# Editing a minibinder against endoribonuclease YbeY

Target, YbeY from Chloroflexota: MLRATRLAEVWSRELAEFSIGINITPPFGRRVRKAWICGIVDGVLAAEGIDYPAEVSVLITDDETVRELNRAYRKIDSTTDVLAFAFQEEAEGSVFPTGAERVTHLGEVIVSLPQAERQAGELGHSLKRELAALVVHGVLHLLGYDHEKPEDKGRMAAREAEISARLG

Starting binder, 70 residues: MMNLEELRALLRYIAKNWRKNLPYAIRETKRVIRESKEGMAQTSNPAFKFLYTFLIHYAEDHLEFLRERQ

Here is the predicted structure of the unmutated complex.
């Protein structure tokens, strides 16, 4: 497992350390950097007030891998460009067993880079802006947000805007 | 042999229900680890290898937790 990144700057919280594993399917690594993705995930977890050690996995991959995951294994919003496989279901209050020294495994976010690129083109956005939005969206789903609920929709949009402004 | 999603589902079930039958929870967590390693060895897709690696890490962590309760 990759503990790729700490926060880019010292922040005043309890110094909770997030473990963020990132895999970028070749050749996409020349188009997006792991450190940048890590910064996005760190930003979301911090903005959501996560003050315990947490783990998130992010996979930036191709259309075929996302389709295979959708078809064969599990689907979360099958028409979307991002999959989120939560180990923690906020609505049920279920959490992997944790102690003070243990890390909470939030789950995995999977994004298709080609799909993100097509959507960026359709919306007149840069690829980076679109990719950041998808990663934020996926992480919020791991934390239990449901974009179909009105109260969550506004909060998700606010977090996406906040992170985009920070990474600008 | 279970696929990636079935293994994830089993681990989540164990996490929710381990108190009901701890020996079962330990055995099935070991099974998740074993079959995830087998699945990882059988795929040539690096993305799937990465996902299996993450699942193995989760399951090993959970096994340690369960053994502390044994």
């Amino acid at each position: 497992m990759l503990r790729a990144t700490r926060l880019a700057e010292v922040w005043s919280r309890e110094l909770a350390e997030f473990s963020i594993g990132i895999n970028i399917t070749p050749p996409f690594g020349r188009r997006v950097r792991k450190a940048w993705i890590c910064g996005i995930v760190d930003g979301v977890l911090a903005a959501e007030g996560i003050d315990y050690p947490a783990e998130v996995s992010v996979l930036i991959t191709d259309d075929e891998t996302v389709r295979e995951l959708n078809r064969a294994y599990r689907k979360i919003d099958s028409t979307t460009d991002v999959l989120a496989f939560a180990f923690q279901e906020e609505a049920e209050g279920s959490v992997f067993p944790t102690g003070a020294e243990r890390v909470t495994h939030l789950g995995e976010v999977i994004v298709s880079l080609p799909q993100a690129e097509r959507q960026a083109g359709e919306l007149g956005h840069s690829l980076k802006r679109e990719l950041a939005a998808l990663v934020v969206h996926g992480v919020l789903h791991l934390l239990g947000y449901d974009h179909e609920k009105p109260e969550d929709k506004g909060r998700m949009a606010a977090r996406e805007a906040e992170i985009s402004a920070r990474l600008g | 042999m279970m696929n990636l999603e079935e293994l994830r589902a089993l681990l989540r079930y164990i996490a929710k229900n381990w108190r009901k039958n701890l020996p079962y929870a330990i055995r099935e967590t070991k099974r998740v680890i074993r079959e995830s390693k087998e699945g990882m060895a059988q795929t040539s897709n690096p993305a799937f290898k990465f996902l299996y690696t993450f699942l193995i890490h989760y399951a090993e962590d959970h096994l340690e937790f369960l053994r502390e309760r044994q």

The site spans target strands bearing Ser57, Phe85 and Glu108, a helical stretch from Thr65 to Tyr73, and loops carrying Phe87, Glu89 and His105. The binder meets it mainly with helices 1 and 3.

All structures and outcomes here come from computational prediction, and none is measured. Each variant is built from, and compared with, the incumbent, the best design so far.

## Helix 1 and the loop before helix 3

Q: L11K and the incumbent are predicted to bind about equally. True or false?

A: True, and the incumbent stays. Binder Leu11, in helix 1, rests on target Phe96, while lysine finds no steady partner. That hydrophobic contact seems dispensable, though new contacts from binder Arg12 and Lys16 may compensate.

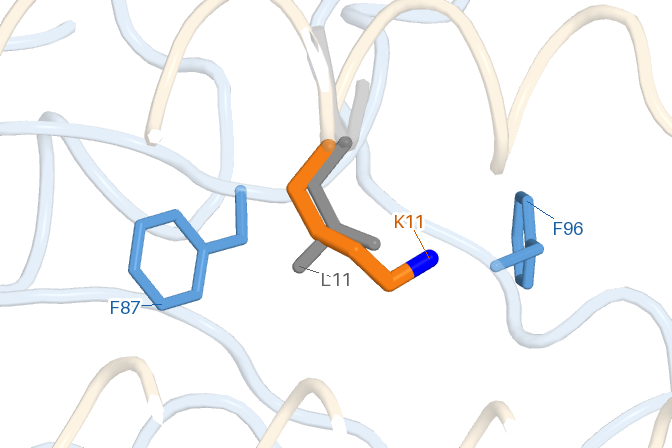
L11K beside target Phe87 and Phe96, with the old side chain gray, the new one orange and target residues blue. The close-ups each come from a single predicted structure, whose polar contacts are dashed; some don't hold up in repeat predictions, and the text doesn't count them.

Q: How does A15K compare with the incumbent?

A: It is predicted to bind far better and becomes the incumbent. Binder Ala15, in helix 1, touches target Phe96. Lysine instead lies against target Phe87 and forms a salt bridge with Glu101, plausibly because it combines a long hydrocarbon stem with a positive tip. The pose also shifts, so the gain may not be wholly local.

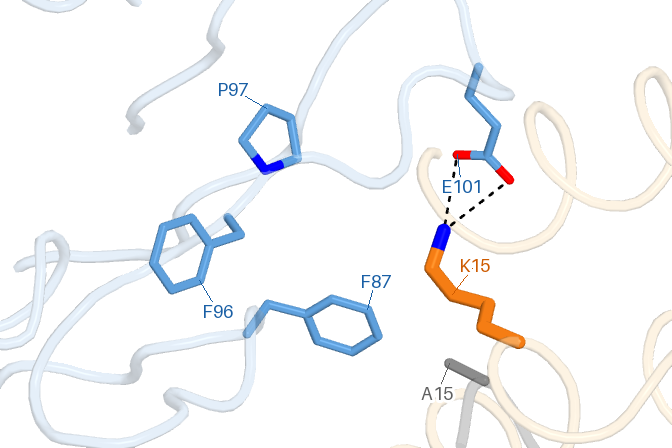
A15K with target Phe87, Phe96, Pro97 and Glu101.

Q: Would N45R loosen the predicted grip?

A: Yes, greatly. Binder Asn45, in the loop before helix 3, hydrogen-bonds to target Glu68. Arginine might seem a natural partner for glutamate, but the variant cannot be placed reliably on the target. Its length may be the problem.

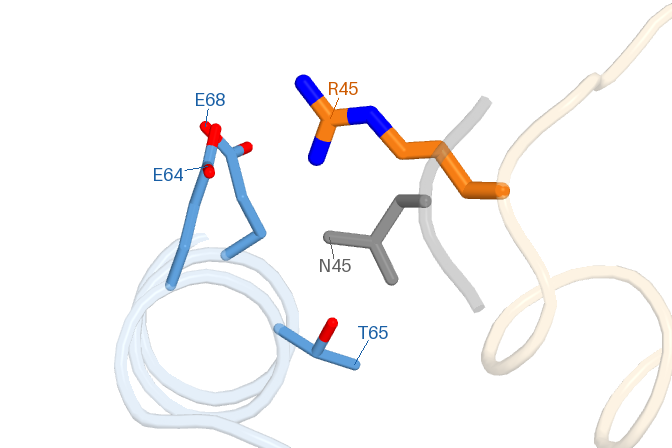
N45R with target Glu64, Thr65 and Glu68.

Q: Does K15M impair predicted binding?

A: Yes, severely. Methionine keeps binder Lys15's contact with target Phe87 but cannot form the salt bridge to Glu101. A long, greasy side chain alone appears insufficient.

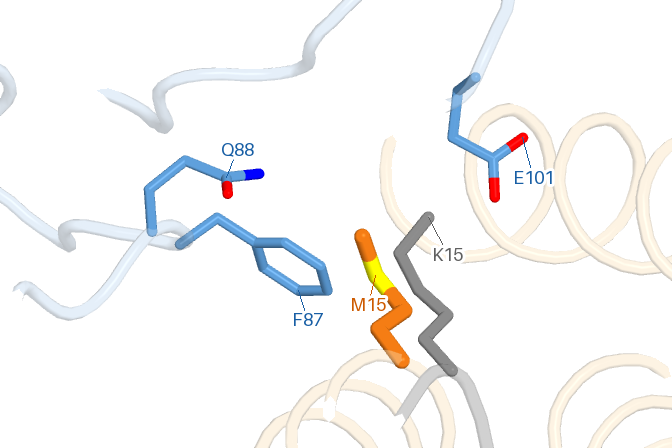
K15M with target Phe87, Gln88 and Glu101.

Q: Is K15H expected to bind about as well as the incumbent?

A: No, far worse. Histidine touches target Phe87 and hydrogen-bonds to Glu101, but the salt bridge is gone, and binder Asp61 now sits near that same acid. Together, the alanine, methionine and histidine results suggest that this position needs a full positive charge.

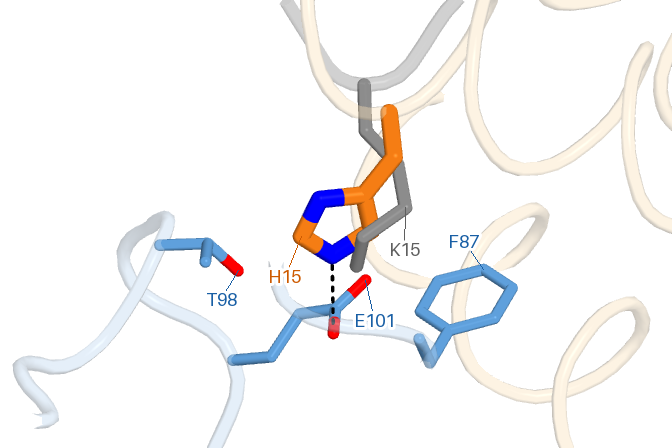
K15H with target Phe87, Thr98 and Glu101.

Q: How does N45Y fare against the incumbent?

A: It is predicted to fall far short. Tyrosine leans on target Glu68 without binder Asn45's hydrogen bond, and binder Phe50 loses contact with target Ser57, Val58 and Glu108. As with arginine, bulk in this loop may unseat helix 3.

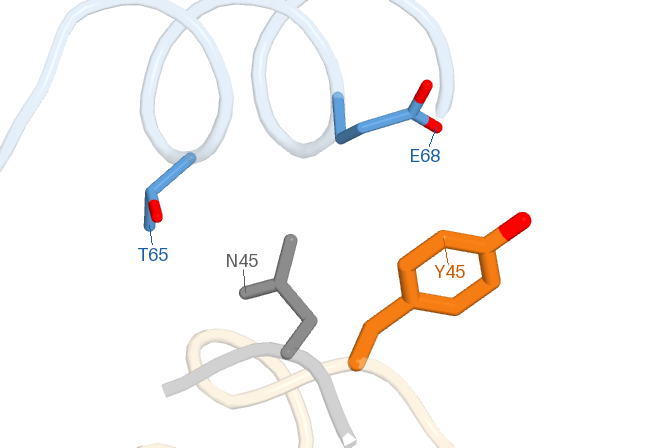
N45Y with target Thr65 and Glu68.

Q: Would R8H cost the binder some of its modelled grip?

A: Yes, a great deal. Binder Arg8, in helix 1, hydrogen-bonds to the backbone of target Phe85 and Ala86 and forms a salt bridge with Glu108. Histidine touches target Phe87 and hydrogen-bonds to Glu108, but probably lacks the reach and charge to replace that network.

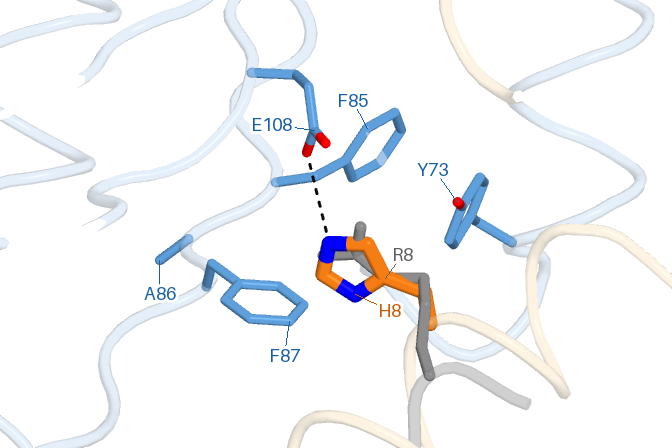
R8H with target Tyr73, Phe85, Ala86, Phe87 and Glu108.

## Around the target's loops

Q: Does R69E harm predicted binding?

A: No, it is left about the same, and the incumbent stays. Binder Arg69, at the end of helix 3, only grazes target Ala100, and glutamate makes no lasting contact. So peripheral a position apparently tolerates charge reversal.

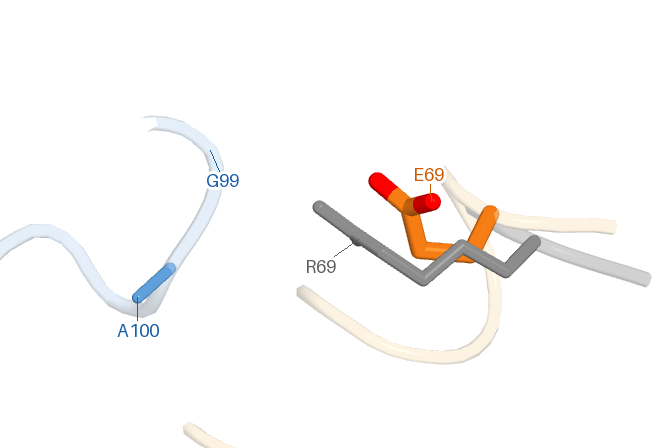
R69E with target Gly99 and Ala100.

Q: R12E is predicted to match the incumbent. True or false?

A: False; it does far worse. Binder Arg12, in helix 1, lies against target Phe87 and Glu89. Glutamate keeps only the Phe87 contact, and binder Lys16 loses its salt bridge to target Glu89. Adding an acid beside this acidic loop likely causes repulsion.

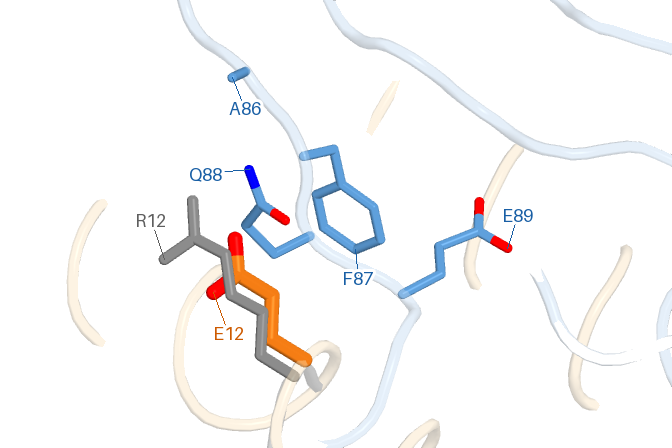
R12E with target Ala86, Phe87, Gln88 and Glu89.

Q: What does Y58S do relative to the incumbent?

A: It weakens predicted binding sharply. Binder Tyr58, in helix 3, contacts target Phe87, His105 and Glu108, hydrogen-bonding to the last. Serine bonds to His105 but reaches neither of the others. The ring probably both fills space and carries the hydroxyl to Glu108.

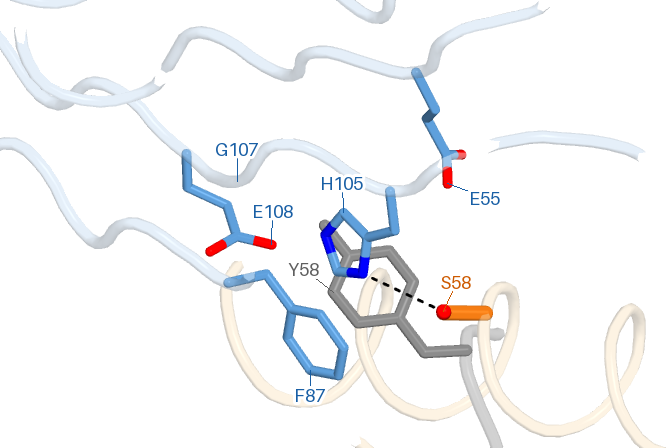
Y58S with target Glu55, Phe87, His105, Gly107 and Glu108.

Q: Would L55F slacken the predicted hold on the target?

A: Yes, by a wide margin. At this helix 3 position, leucine and phenylalanine both merely brush target Phe87, so direct contacts do not explain the drop. Binder Phe50 loses target Glu108 and Ile110, hinting that the larger ring changes how the helix sits.

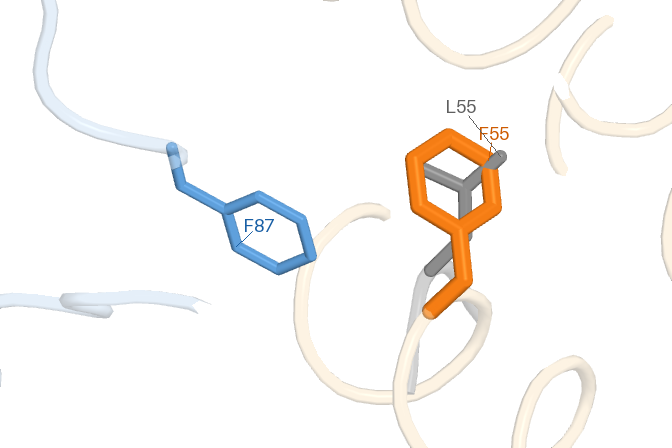
L55F with target Phe87.

Q: Does R12W impair modelled binding?

A: Yes, though less than R12E. Tryptophan spreads over target Phe87, Gln88, Glu90 and Thr98 but gives up binder Arg12's contact with Glu89. Both replacements remove the positive charge, which seems to matter more here than broader packing.

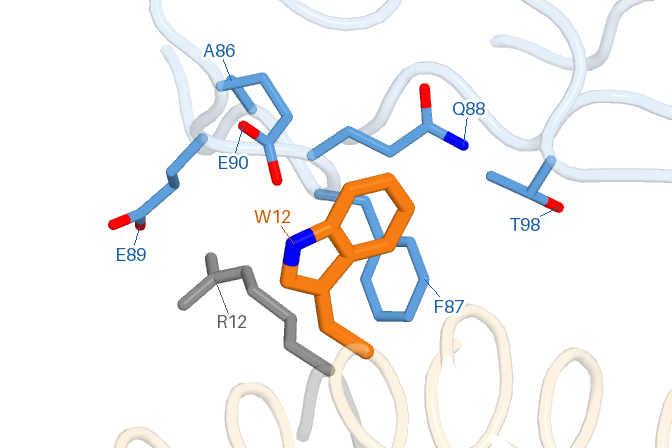
R12W with target Ala86, Phe87, Gln88, Glu89, Glu90 and Thr98.

## The target's strands and Tyr73

Q: Should F50L be expected to bind much like the incumbent?

A: No, far worse. Binder Phe50, in helix 3, covers target Asn23, Ser57, Val58, Leu59, Glu108 and Ile110. With leucine, no dependable arrangement emerges. A broad, flat ring probably covers these strands in a way a smaller, branched side chain cannot.

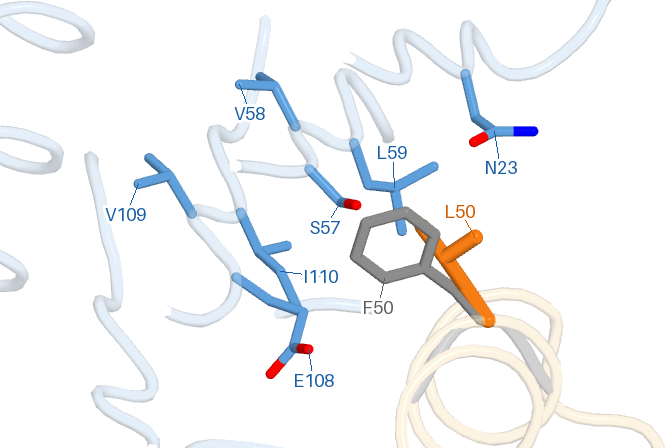
F50L laid onto the earlier design's pose, with target Asn23, Ser57, Val58, Leu59, Glu108 and Ile110.

Q: How does E5Q measure up to the incumbent?

A: It is predicted roughly to match it, and is not kept. Near the start of helix 1, binder Glu5 and the similarly shaped glutamine both rest against target Tyr73. The charge appears unimportant.

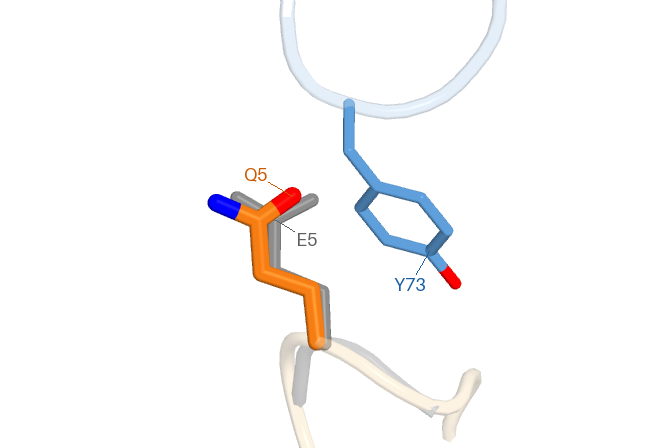
E5Q with target Tyr73.

Q: Would L4H weaken the computed grip?

A: Yes, drastically. Binder Leu4, also in helix 1, nestles against target Tyr73, and the histidine variant has no trustworthy placement. A polar ring may disrupt this hydrophobic contact or the binder's own packing.

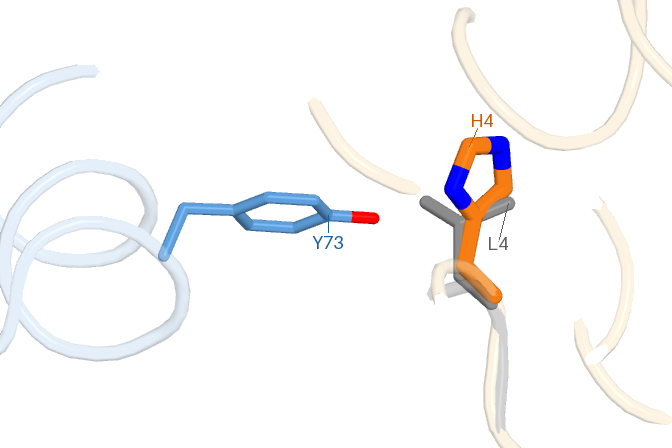
L4H laid onto the earlier design's pose, with target Tyr73.

## Along helices 1 and 3

Q: Is L11F detrimental to predicted binding?

A: Yes, strongly. In the incumbent's pose, binder Leu11 sits against target Phe87, which phenylalanine hardly reaches. Binder Lys15 also loses Phe87, and Arg8 loses its bond to target Ala86. A rigid ring may disturb neighbours where flexible lysine was tolerated, although lysine was tried in the earlier pose.

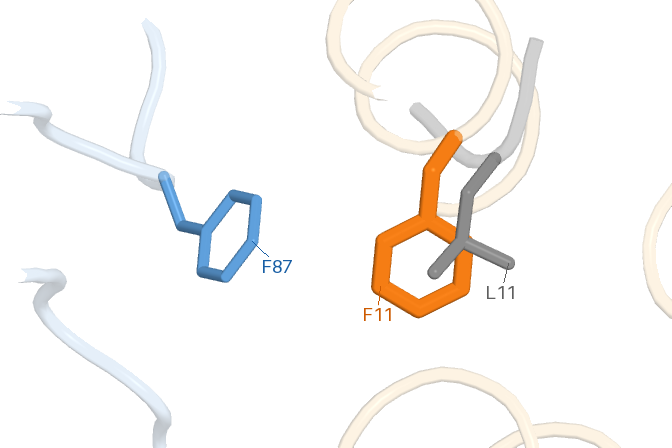
L11F with target Phe87.

Q: P46I and the incumbent have about the same predicted affinity. True or false?

A: False; the variant does better and becomes the incumbent. Binder Pro46, at the start of helix 3, only skims target Leu59 and Thr65. Isoleucine settles against target Thr25, and this added nonpolar contact may explain the gain.

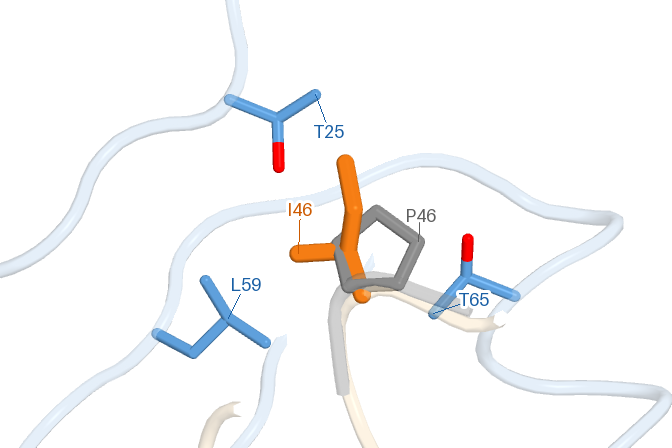
P46I with target Thr25, Leu59 and Thr65.

Q: How does F54D stand against the incumbent?

A: It is predicted to bind better and takes over as incumbent. Binder Phe54, in helix 3, lies on target Ser57 and Glu108. Aspartate hydrogen-bonds to Ser57 while staying close to the like-charged Glu108. The new bond may outweigh the repulsion, but the contacts do not settle this.

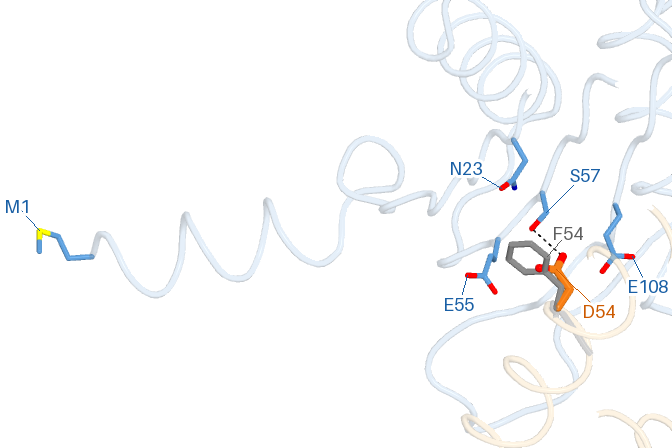
F54D with target Met1, Asn23, Glu55, Ser57 and Glu108.

Q: Would L11W reduce the predicted grip?

A: Yes, substantially. Tryptophan retains binder Leu11's contact with target Phe87, but binder Lys15 loses its own, and Tyr58 loses its hydrogen bond to target Glu108. As with phenylalanine, aromatic bulk seems to displace useful neighbours.

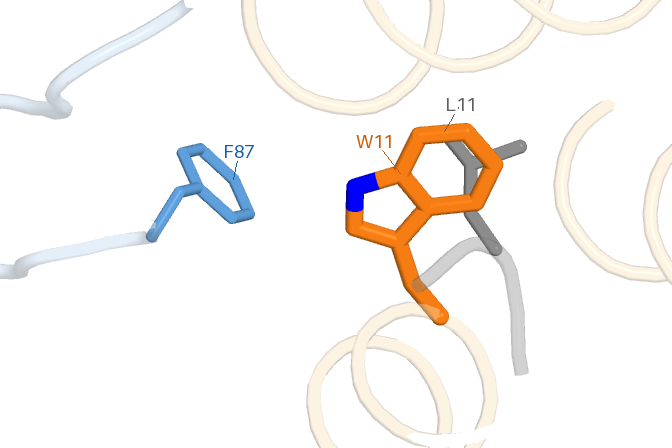
L11W with target Phe87.

## What the target wants

The best design carries A15K+P46I+F54D. It is predicted to bind far better than the starting binder, with a confidently modelled interface.

Final binder: MMNLEELRALLRYIKKNWRKNLPYAIRETKRVIRESKEGMAQTSNIAFKFLYTDLIHYAEDHLEFLRERQ

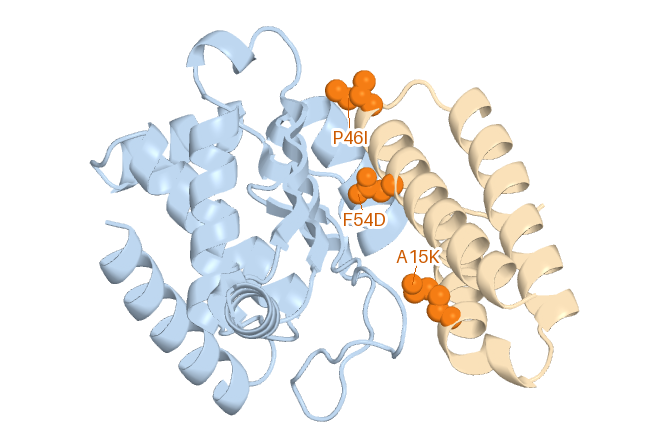
The whole final complex, with the target pale blue, the binder pale orange and side chains that differ from the start as orange spheres.

On helix 1, the predictions favor long, positive side chains. Binder Arg8, Arg12 and Lys15 pair with target Glu108, Glu89 and Glu101 respectively, while all lying against target Phe87. Leucine suits binder positions 4 and 11.

In the loop and helix 3, they favor compact, polar Asn45 by target Glu68, hydrophobic Ile46 by target Thr25, and Asp54 hydrogen-bonding to target Ser57. Aromatic rings belong at binder Phe50, across the strands, and Tyr58, whose hydroxyl reaches target Glu108. Binder positions 5 and 69 tolerate the charge changes tried.

The predictions argue against removing those positive charges on helix 1, shrinking Phe50 or Tyr58, putting histidine at position 4, or adding bulk at 45 or aromatic rings at 11 and 55.